The target is a ribosomal subunit interface protein from Alphaproteobacteria, possibly just one domain of it: MQVILHNHDAVHGFESAQEFAEDVLGRALKGKSDKLTRVEIWISDENSHKGGADDKRCSMEAHPKGRKPVGVKNFAADIPAAIRGAATKLSHALEHELRK

The starting binder is a nanobody: QVQLVESGGGLVQTGGSLRLSCAASGRTSSIYFMGWFRQAPGKEREFVSSILWSDGYTFYANSVKGRFTISRDNAKNTVYLQMNSLKAEDTAVYYCAAITTSNLRLSSSSAYAYWGQGTQVTVSS

Backbone model:
Amino acid sequence: MQVILHNHDAVHGFESAQEFAEDVLGRALKGKSDKLTRVEIWISDENSHKGGADDKRCSMEAHPKGRKPVGVKNFAADIPAAIRGAATKLSHALEHELRK
Amino acid sequence: QVQLVESGGGLVQTGGSLRLSCAASGRTSSIYFMGWFRQAPGKEREFVSSILWSDGYTFYANSVKGRFTISRDNAKNTVYLQMNSLKAEDTAVYYCAAITTSNLRLSSSSAYAYWGQGTQVTVSS
């Protein structure tokens, strides 16, 4: 399973975000990762001008072998939490998709 | 800018339990993770556990999974390490540490910008 992190502008100052995302997804997708070719990740700063809570977005798209992609998004107050929460949502969404 | 103070270390018999505490003060809003490392004499400092401060998600070294539990109390800016089923191999100085920088390698000591003074844990058979 390959992990591809996009949107470098939103990941400013997080040089190891790729490694963090790989670790979090490896834990969240244990037992499912062999059924995937890749997971793609986008991070953005939603509503940054407002200074509101949960203004970091992480979107993930998993690509199961021979099946339609599965996508999720998560909002959090910081980038690590946005990534971590998105990985949990992706695990749950894949559970449904891979059951079929 | 962040100060970390550990407590709760001591002498305990094999199979016993001990609870470590680490209180954070200063610019605690900059903390992404708080965690624990340990160092036995003549060995490198090794990762024990870390917790994502904002949502409480936990990470553990394989050597302590199932025996140690990290937790937090955000109101007190304090992280805890509950250590059960202690072994002689757990004897070390335990350090509290915080990630406040862009380096998110949780198992690497270089990711942690702030460190406590350490607390001794000694497990006797």

Residues are numbered sequentially along each chain, without an antibody numbering scheme. The site lies mainly on target helices, one stretch carrying S16, E19, F20, D23, V24 and R27 and another P80, A81 and R84, with loop residues such as H12 and D78 alongside. All structures and outcomes here come from computation, and none has been measured. Each variant is built on and compared with the reference, the best design up to that point.

## L52I

Problem: Could L52I in CDR2 cost the binder some of its grip on the target?

Solution: Yes, the predicted grip loosens greatly. L52 rests against the target's P80, A81 and R84, whereas the variant cannot be placed reliably. Isoleucine is equally hydrophobic but branches closer to the backbone, so shape probably matters here. The starting design remains the reference.

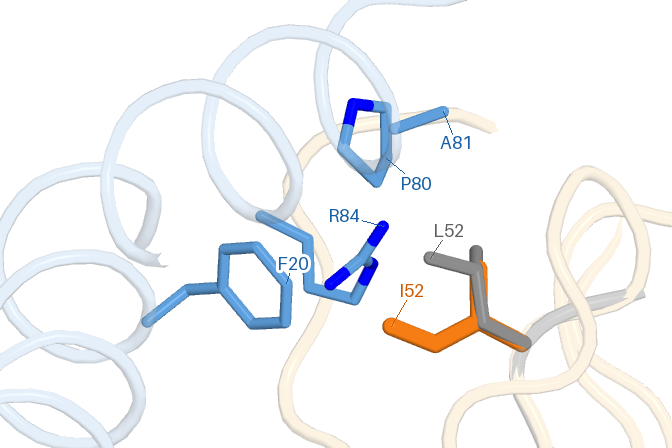
L52I laid onto the earlier pose near target F20, P80, A81 and R84, with the old side chain gray, the new one orange and target residues blue. These views use one predicted model apiece and draw its polar contacts as dashes; the text goes by what most predictions agree on, which may be fewer bonds.

## Y57E and L104G

Problem: Would Y57E in CDR2 with L104G in CDR3 hurt the binder's grip?

Solution: Yes, the pair is predicted to weaken binding severely, and no dependable pose emerges. In the reference, Y57 lies against target R84, and L104 covers target F14, F20 and P80. Glutamate might pair with the arginine, but glycine removes a whole hydrophobic side chain. Their effects cannot be separated, and both are dropped.

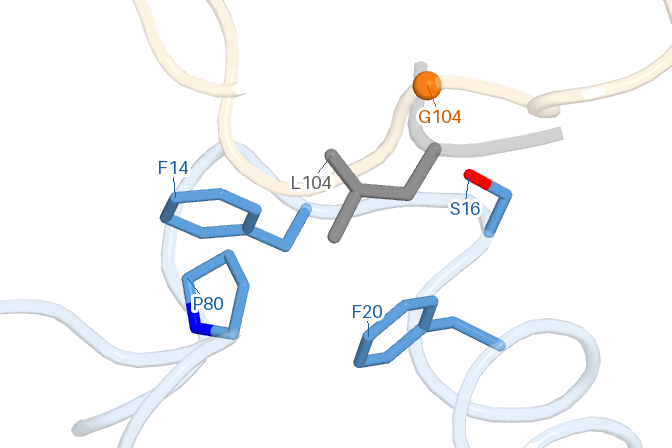
L104G laid onto the earlier pose, with target F14, S16, F20 and P80.

## N103E

Problem: Does N103E in CDR3 push the binder's affinity up or down?

Solution: Down, by prediction. N103 only grazes target E15 and S16, while glutamate hydrogen-bonds to S16. Binder Y57 also gains hydrogen bonds, though binder S54 loses its bond to target D78. The contacts do not clearly explain the decline; added negative charge near target E15 may contribute. N103 stays.

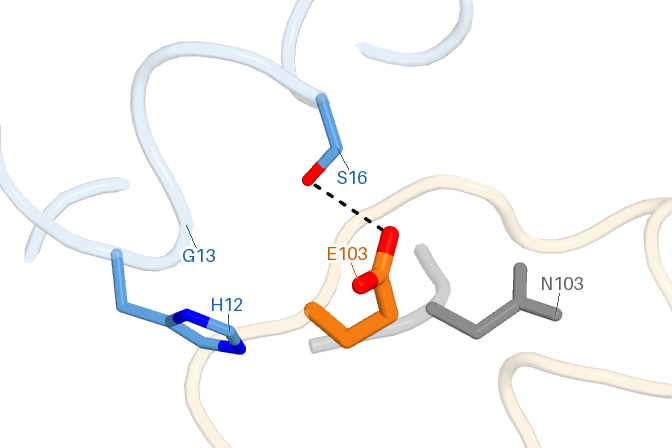
N103E with target H12, G13 and S16.

## Y32I and F33Y

Problem: What binding outcome is expected from Y32I with F33Y in CDR1?

Solution: Likely much impaired relative to the reference. Y32 contacts target F14 and D78, and F33 meets target F20 and P80, but the variant has no trustworthy pose. Losing a ring at 32 or bringing a hydroxyl to a nonpolar surface at 33 could each be responsible. Neither is kept.

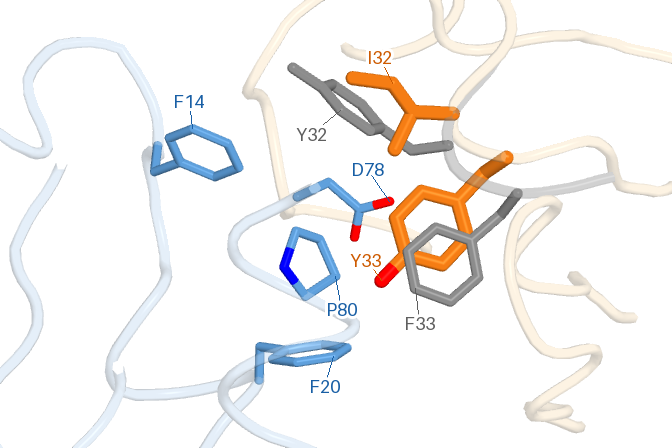
Y32I and F33Y with target F14, F20, D78 and P80.

## L52G

Problem: Does L52G improve binding, or is it a liability?

Solution: It is a major predicted liability, leaving the binder's position uncertain. Glycine has no side chain to fill the space against target P80, A81 and R84. Together with the isoleucine result, this suggests that both leucine's bulk and its shape count, and L52 stays.

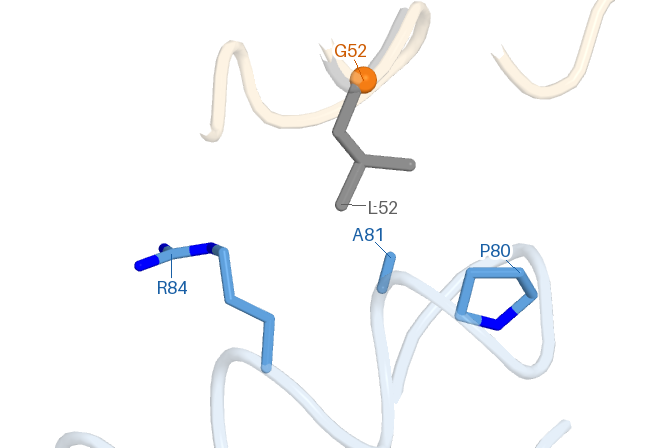
L52G with target P80, A81 and R84.

## S54W

Problem: Could S54W in CDR2 loosen the binder's hold?

Solution: Yes, the modelled hold loosens sharply. The small serine hydrogen-bonds to target D78, while the tryptophan variant finds no convincing placement. A large, rigid ring may not fit beside that target loop. The reference is unchanged.

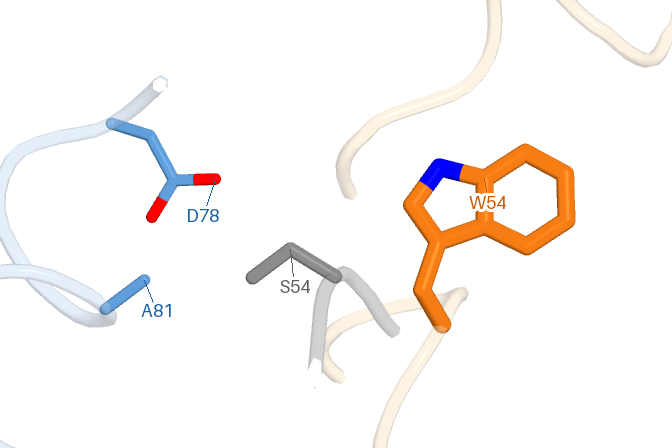
S54W with target D78 and A81.

## L106Y

Problem: Would L106Y in CDR3 hurt the binder's grip?

Solution: No, it is predicted to improve it. Leucine only brushes target F20, whereas tyrosine lies against both E19 and F20, and binder S107 gains hydrogen bonds to E19. The broader ring probably covers this helix better. The gain comes despite binder Y32 and S54 losing target D78, and binder F33 losing target P80. This variant becomes the reference.

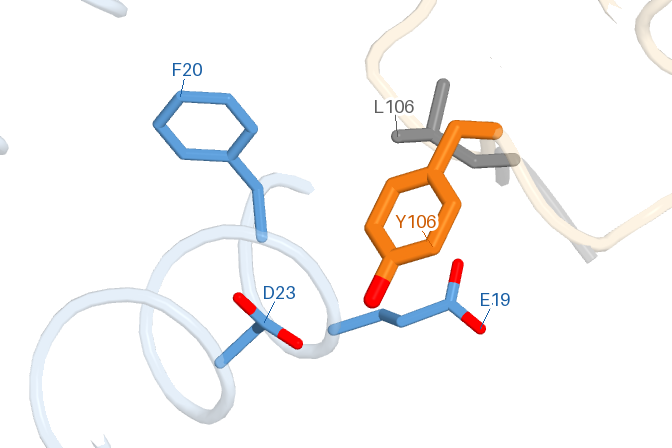
L106Y with target E19, F20 and D23, the old binder laid onto the new pose.

## Y57W and S102A

Problem: Do Y57W in CDR2 and S102A in CDR3 move affinity up or down?

Solution: Up, according to the prediction. W57 keeps tyrosine's contact with target R27 and R84, giving up V24 and a hydrogen bond to R27. Tryptophan's broad face generally suits arginine side chains. Position 102 trades a faint touch on target G13 for one on S16. Elsewhere, the backbone of binder Y106 gains a hydrogen bond to target E19, and binder F33 leaves target F20. Neither replacement can take sole credit, and both enter the reference.

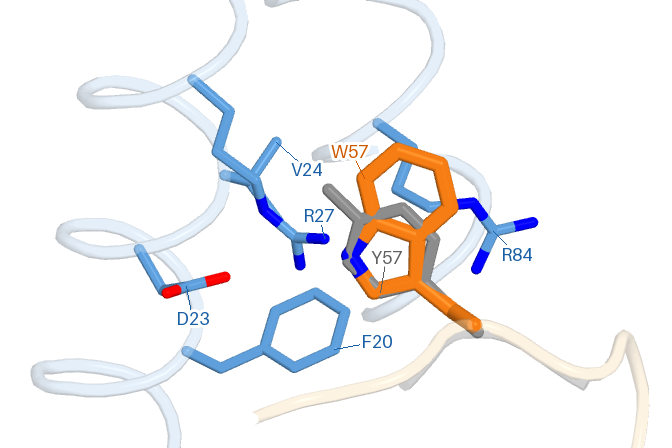
Y57W with target F20, D23, V24, R27 and R84.

## Y106H

Problem: How is Y106H expected to compare with the reference?

Solution: Binding is likely far poorer, and the pose becomes unreliable. Y106 covers target E19 and F20. Histidine is smaller and more polar, and since even leucine supported a pose, hydrophobic surface seems to matter as well as having a ring. Y106 is retained.

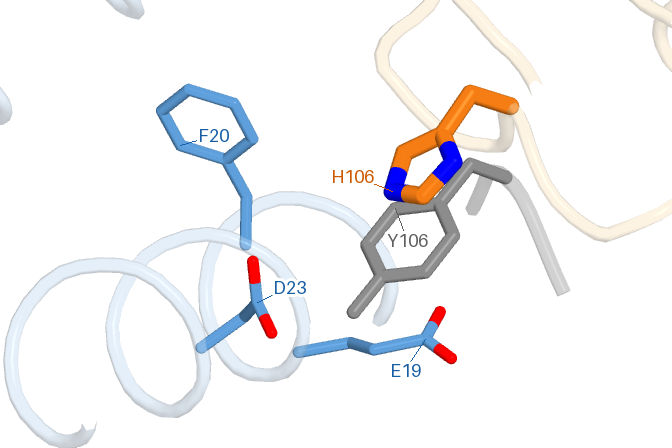
Y106H with target E19, F20 and D23.

## F33W and L104F

Problem: Are F33W and L104F together an improvement or a liability?

Solution: A serious liability in the model, with no credible pose. F33 has no consistent target contact in this reference, but L104 nestles among target S16, A17, F20 and P80. Enlarging either side chain could crowd the interface. Both replacements are discarded.

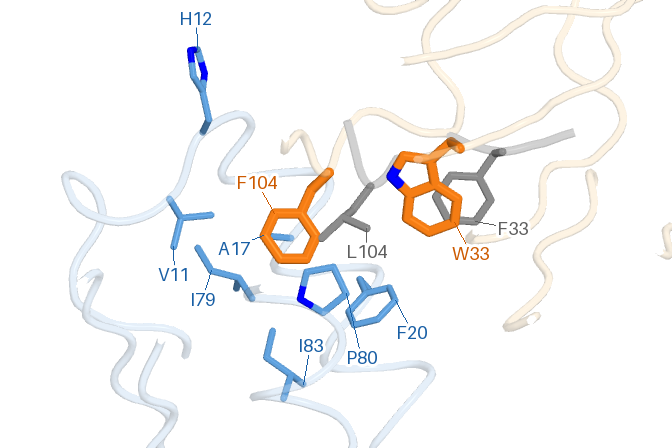
F33W and L104F with target V11, H12, A17, F20, I79, P80 and I83.

## D55N and F59R

Problem: Could D55N with F59R in CDR2 cost the binder some grip?

Solution: Yes, a great deal of its predicted grip, and the complex cannot be modelled with confidence. D55 forms a salt bridge with target R84, which neutral asparagine cannot reproduce. F59 leans on target F20 and D23, and arginine would bring positive charge near target R27. Either could do harm, and neither goes forward.

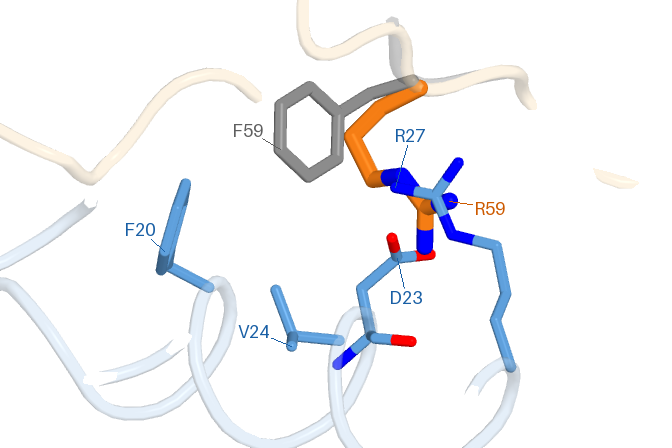
F59R laid onto the earlier pose, with target F20, D23, V24 and R27.

## R105L

Problem: Would R105L in CDR3 weaken the binder's hold?

Solution: Yes, computed binding is much weaker. Both side chains touch target S16, but binder Y106 and S107 lose their backbone hydrogen bonds to target E19. Arginine, which pairs with E19 in the starting design, may help hold the loop beside this acidic patch. R105 stays.

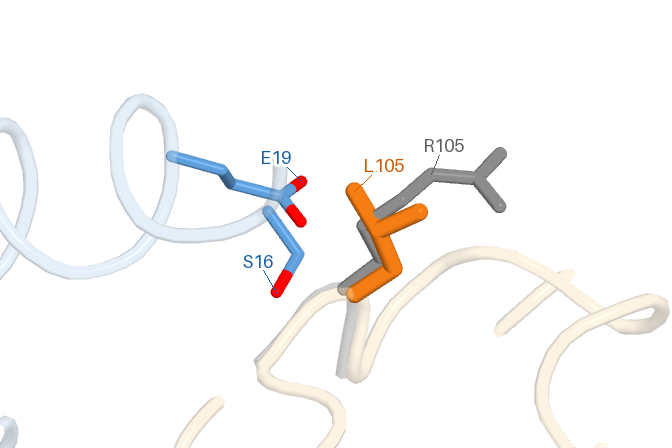
R105L with target S16 and E19.

## S107W

Problem: Which way does S107W in CDR3 push affinity?

Solution: Predicted affinity goes up. Serine's hydrogen bonds to target E19 give way to a ring spread across E19, F20 and D23, which probably buries more of the helix. The binder also resettles: its F33 regains target F20, its L52 moves from F20 to A81, and its S54 bonds to D78 again, while its W57 and T58 let go of R27. The benefit may partly reflect this rearrangement. The variant is the new reference.

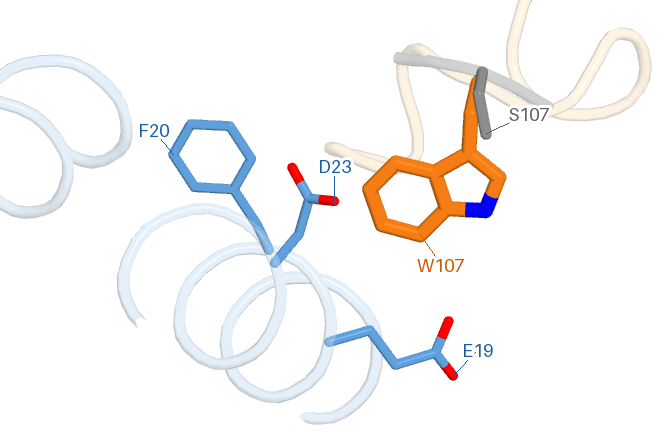
S107W with target E19, F20 and D23, the old binder laid onto the new pose.

## A102S

Problem: What is the expected outcome of the reversal A102S?

Solution: Likely comparable to the reference. Both residues touch target H12 and hydrogen-bond to S16 through the backbone, so the hydroxyl appears to add little. This hints that Y57W drove the earlier joint gain, though the pose has changed since. A102 is kept.

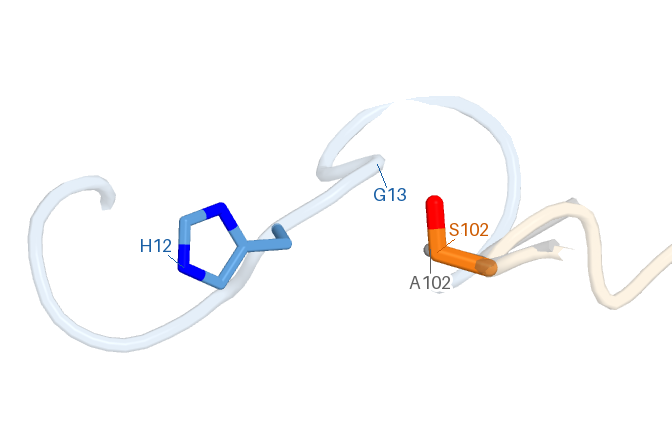
A102S with target H12 and G13.

## S54G and D55T

Problem: Does S54G with D55T help binding or hinder it?

Solution: The pair is a large predicted liability. G54 loses the hydrogen bond to target D78, and T55 still touches A81 but cannot form the salt bridge to R84. Binder Y32 and W57 gain contacts, while binder F33, F59 and A102 lose some. The missing charge is a plausible cause, though it is not tested alone. The reference stands.

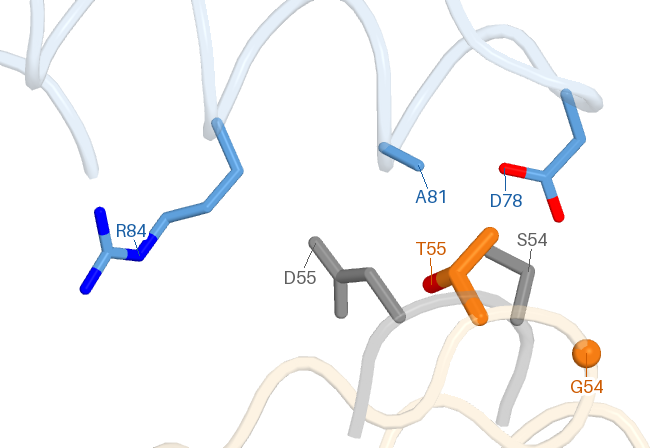
S54G and D55T with target D78, A81 and R84.

## L104W and R105S

Problem: Could L104W with R105S loosen the binder's grip?

Solution: Yes, the computed grip loosens greatly. W104 still reaches target F20 and P80, but swaps A17 for F14 and loses the backbone hydrogen bond to S16. S105 gives up the salt bridge to target E19, and binder A102 slips off H12 and S16. Extra bulk, lost charge or both may displace CDR3, and neither replacement is adopted.

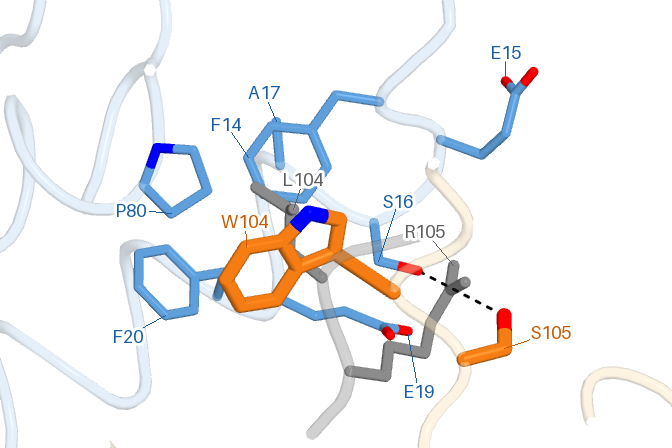
L104W and R105S with target F14, E15, S16, A17, E19, F20 and P80.

## Y32K

Problem: Would Y32K hurt the binder's hold on the target?

Solution: No, predicted binding holds about steady. Y32 lies against target D78 and P80, while lysine makes no lasting contact, even with the acidic D78. The tyrosine's contacts therefore seem dispensable, but with nothing gained, Y32 stays.

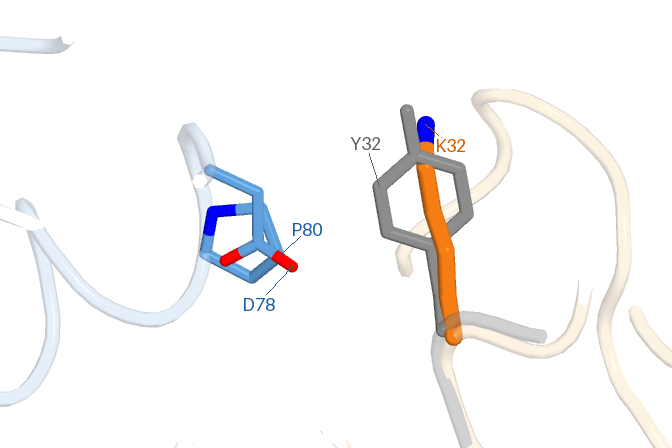
Y32K with target D78 and P80.

## S54Q

Problem: Does S54Q send affinity up or down?

Solution: Neither direction, the prediction suggests. Glutamine exchanges the hydrogen bond to target D78 for contact along A77, D78 and A81, and binder D55 loses its touch on A81. A flexible side chain apparently fits where tryptophan earlier did not. The reference keeps S54.

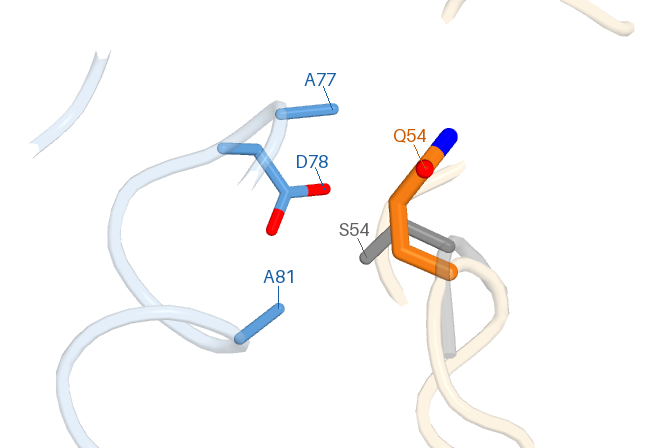
S54Q with target A77, D78 and A81.

## F33M

Problem: What binding outcome is expected from F33M?

Solution: Likely severely impaired, with no reliable placement of the binder. F33 meets target F20 and P80, and methionine, although hydrophobic, lacks a flat ring to set against theirs. The earlier tyrosine and tryptophan variants, each with a second replacement, are consistent with a preference for phenylalanine. F33 stays.

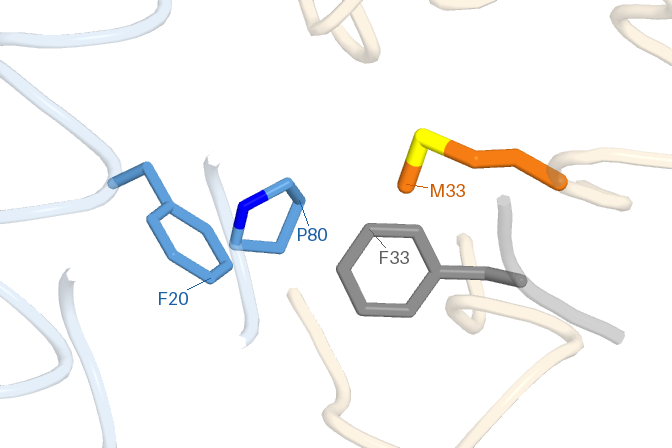
F33M with target F20 and P80.

## The design and its target

The best design overall carries Y57W, S102A, L106Y and S107W, and is predicted to bind far better than the start, with a confidently modelled interface: QVQLVESGGGLVQTGGSLRLSCAASGRTSSIYFMGWFRQAPGKEREFVSSILWSDGWTFYANSVKGRFTISRDNAKNTVYLQMNSLKAEDTAVYYCAAITTANLRYWSSSAYAYWGQGTQVTVSS

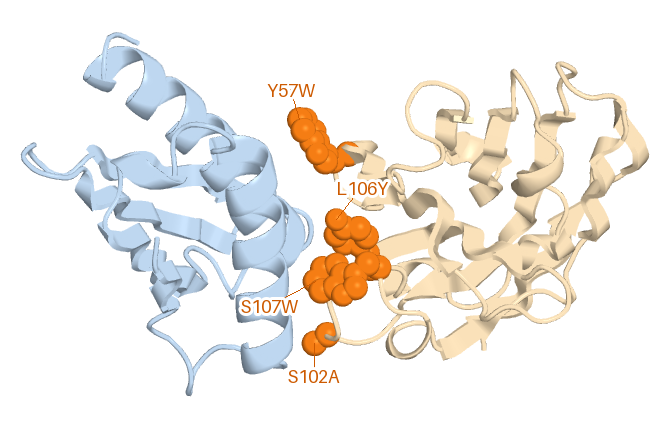
The whole final complex, with the target pale blue, the binder pale orange and side chains that differ from the start as orange spheres.

The predictions favor close hydrophobic cover of target F20 and P80, supplied by binder F33, L52 and L104, with F59 against F20 and V24. Shape appears important, since even conservative replacements at 33 and 52 fare badly. The evidence for L104 and F59 comes only from paired replacements.

Along the target helix bearing E19, F20 and D23, they favor large aromatics: W107 and Y106, whose final contacts include hydrogen bonds to D23 and R27. Binder W57 supplies another ring against target R84. Around this core they favor complementary charges, with binder R105 facing target E19 and, less directly tested, binder D55 facing target R84.

There is more latitude at binder 32 (tyrosine or lysine), 54 (serine or glutamine) and 102 (alanine or serine). The predictions argue against tryptophan at 54, glutamate at 103, histidine at 106, resizing the core side chains, and giving up either salt bridge.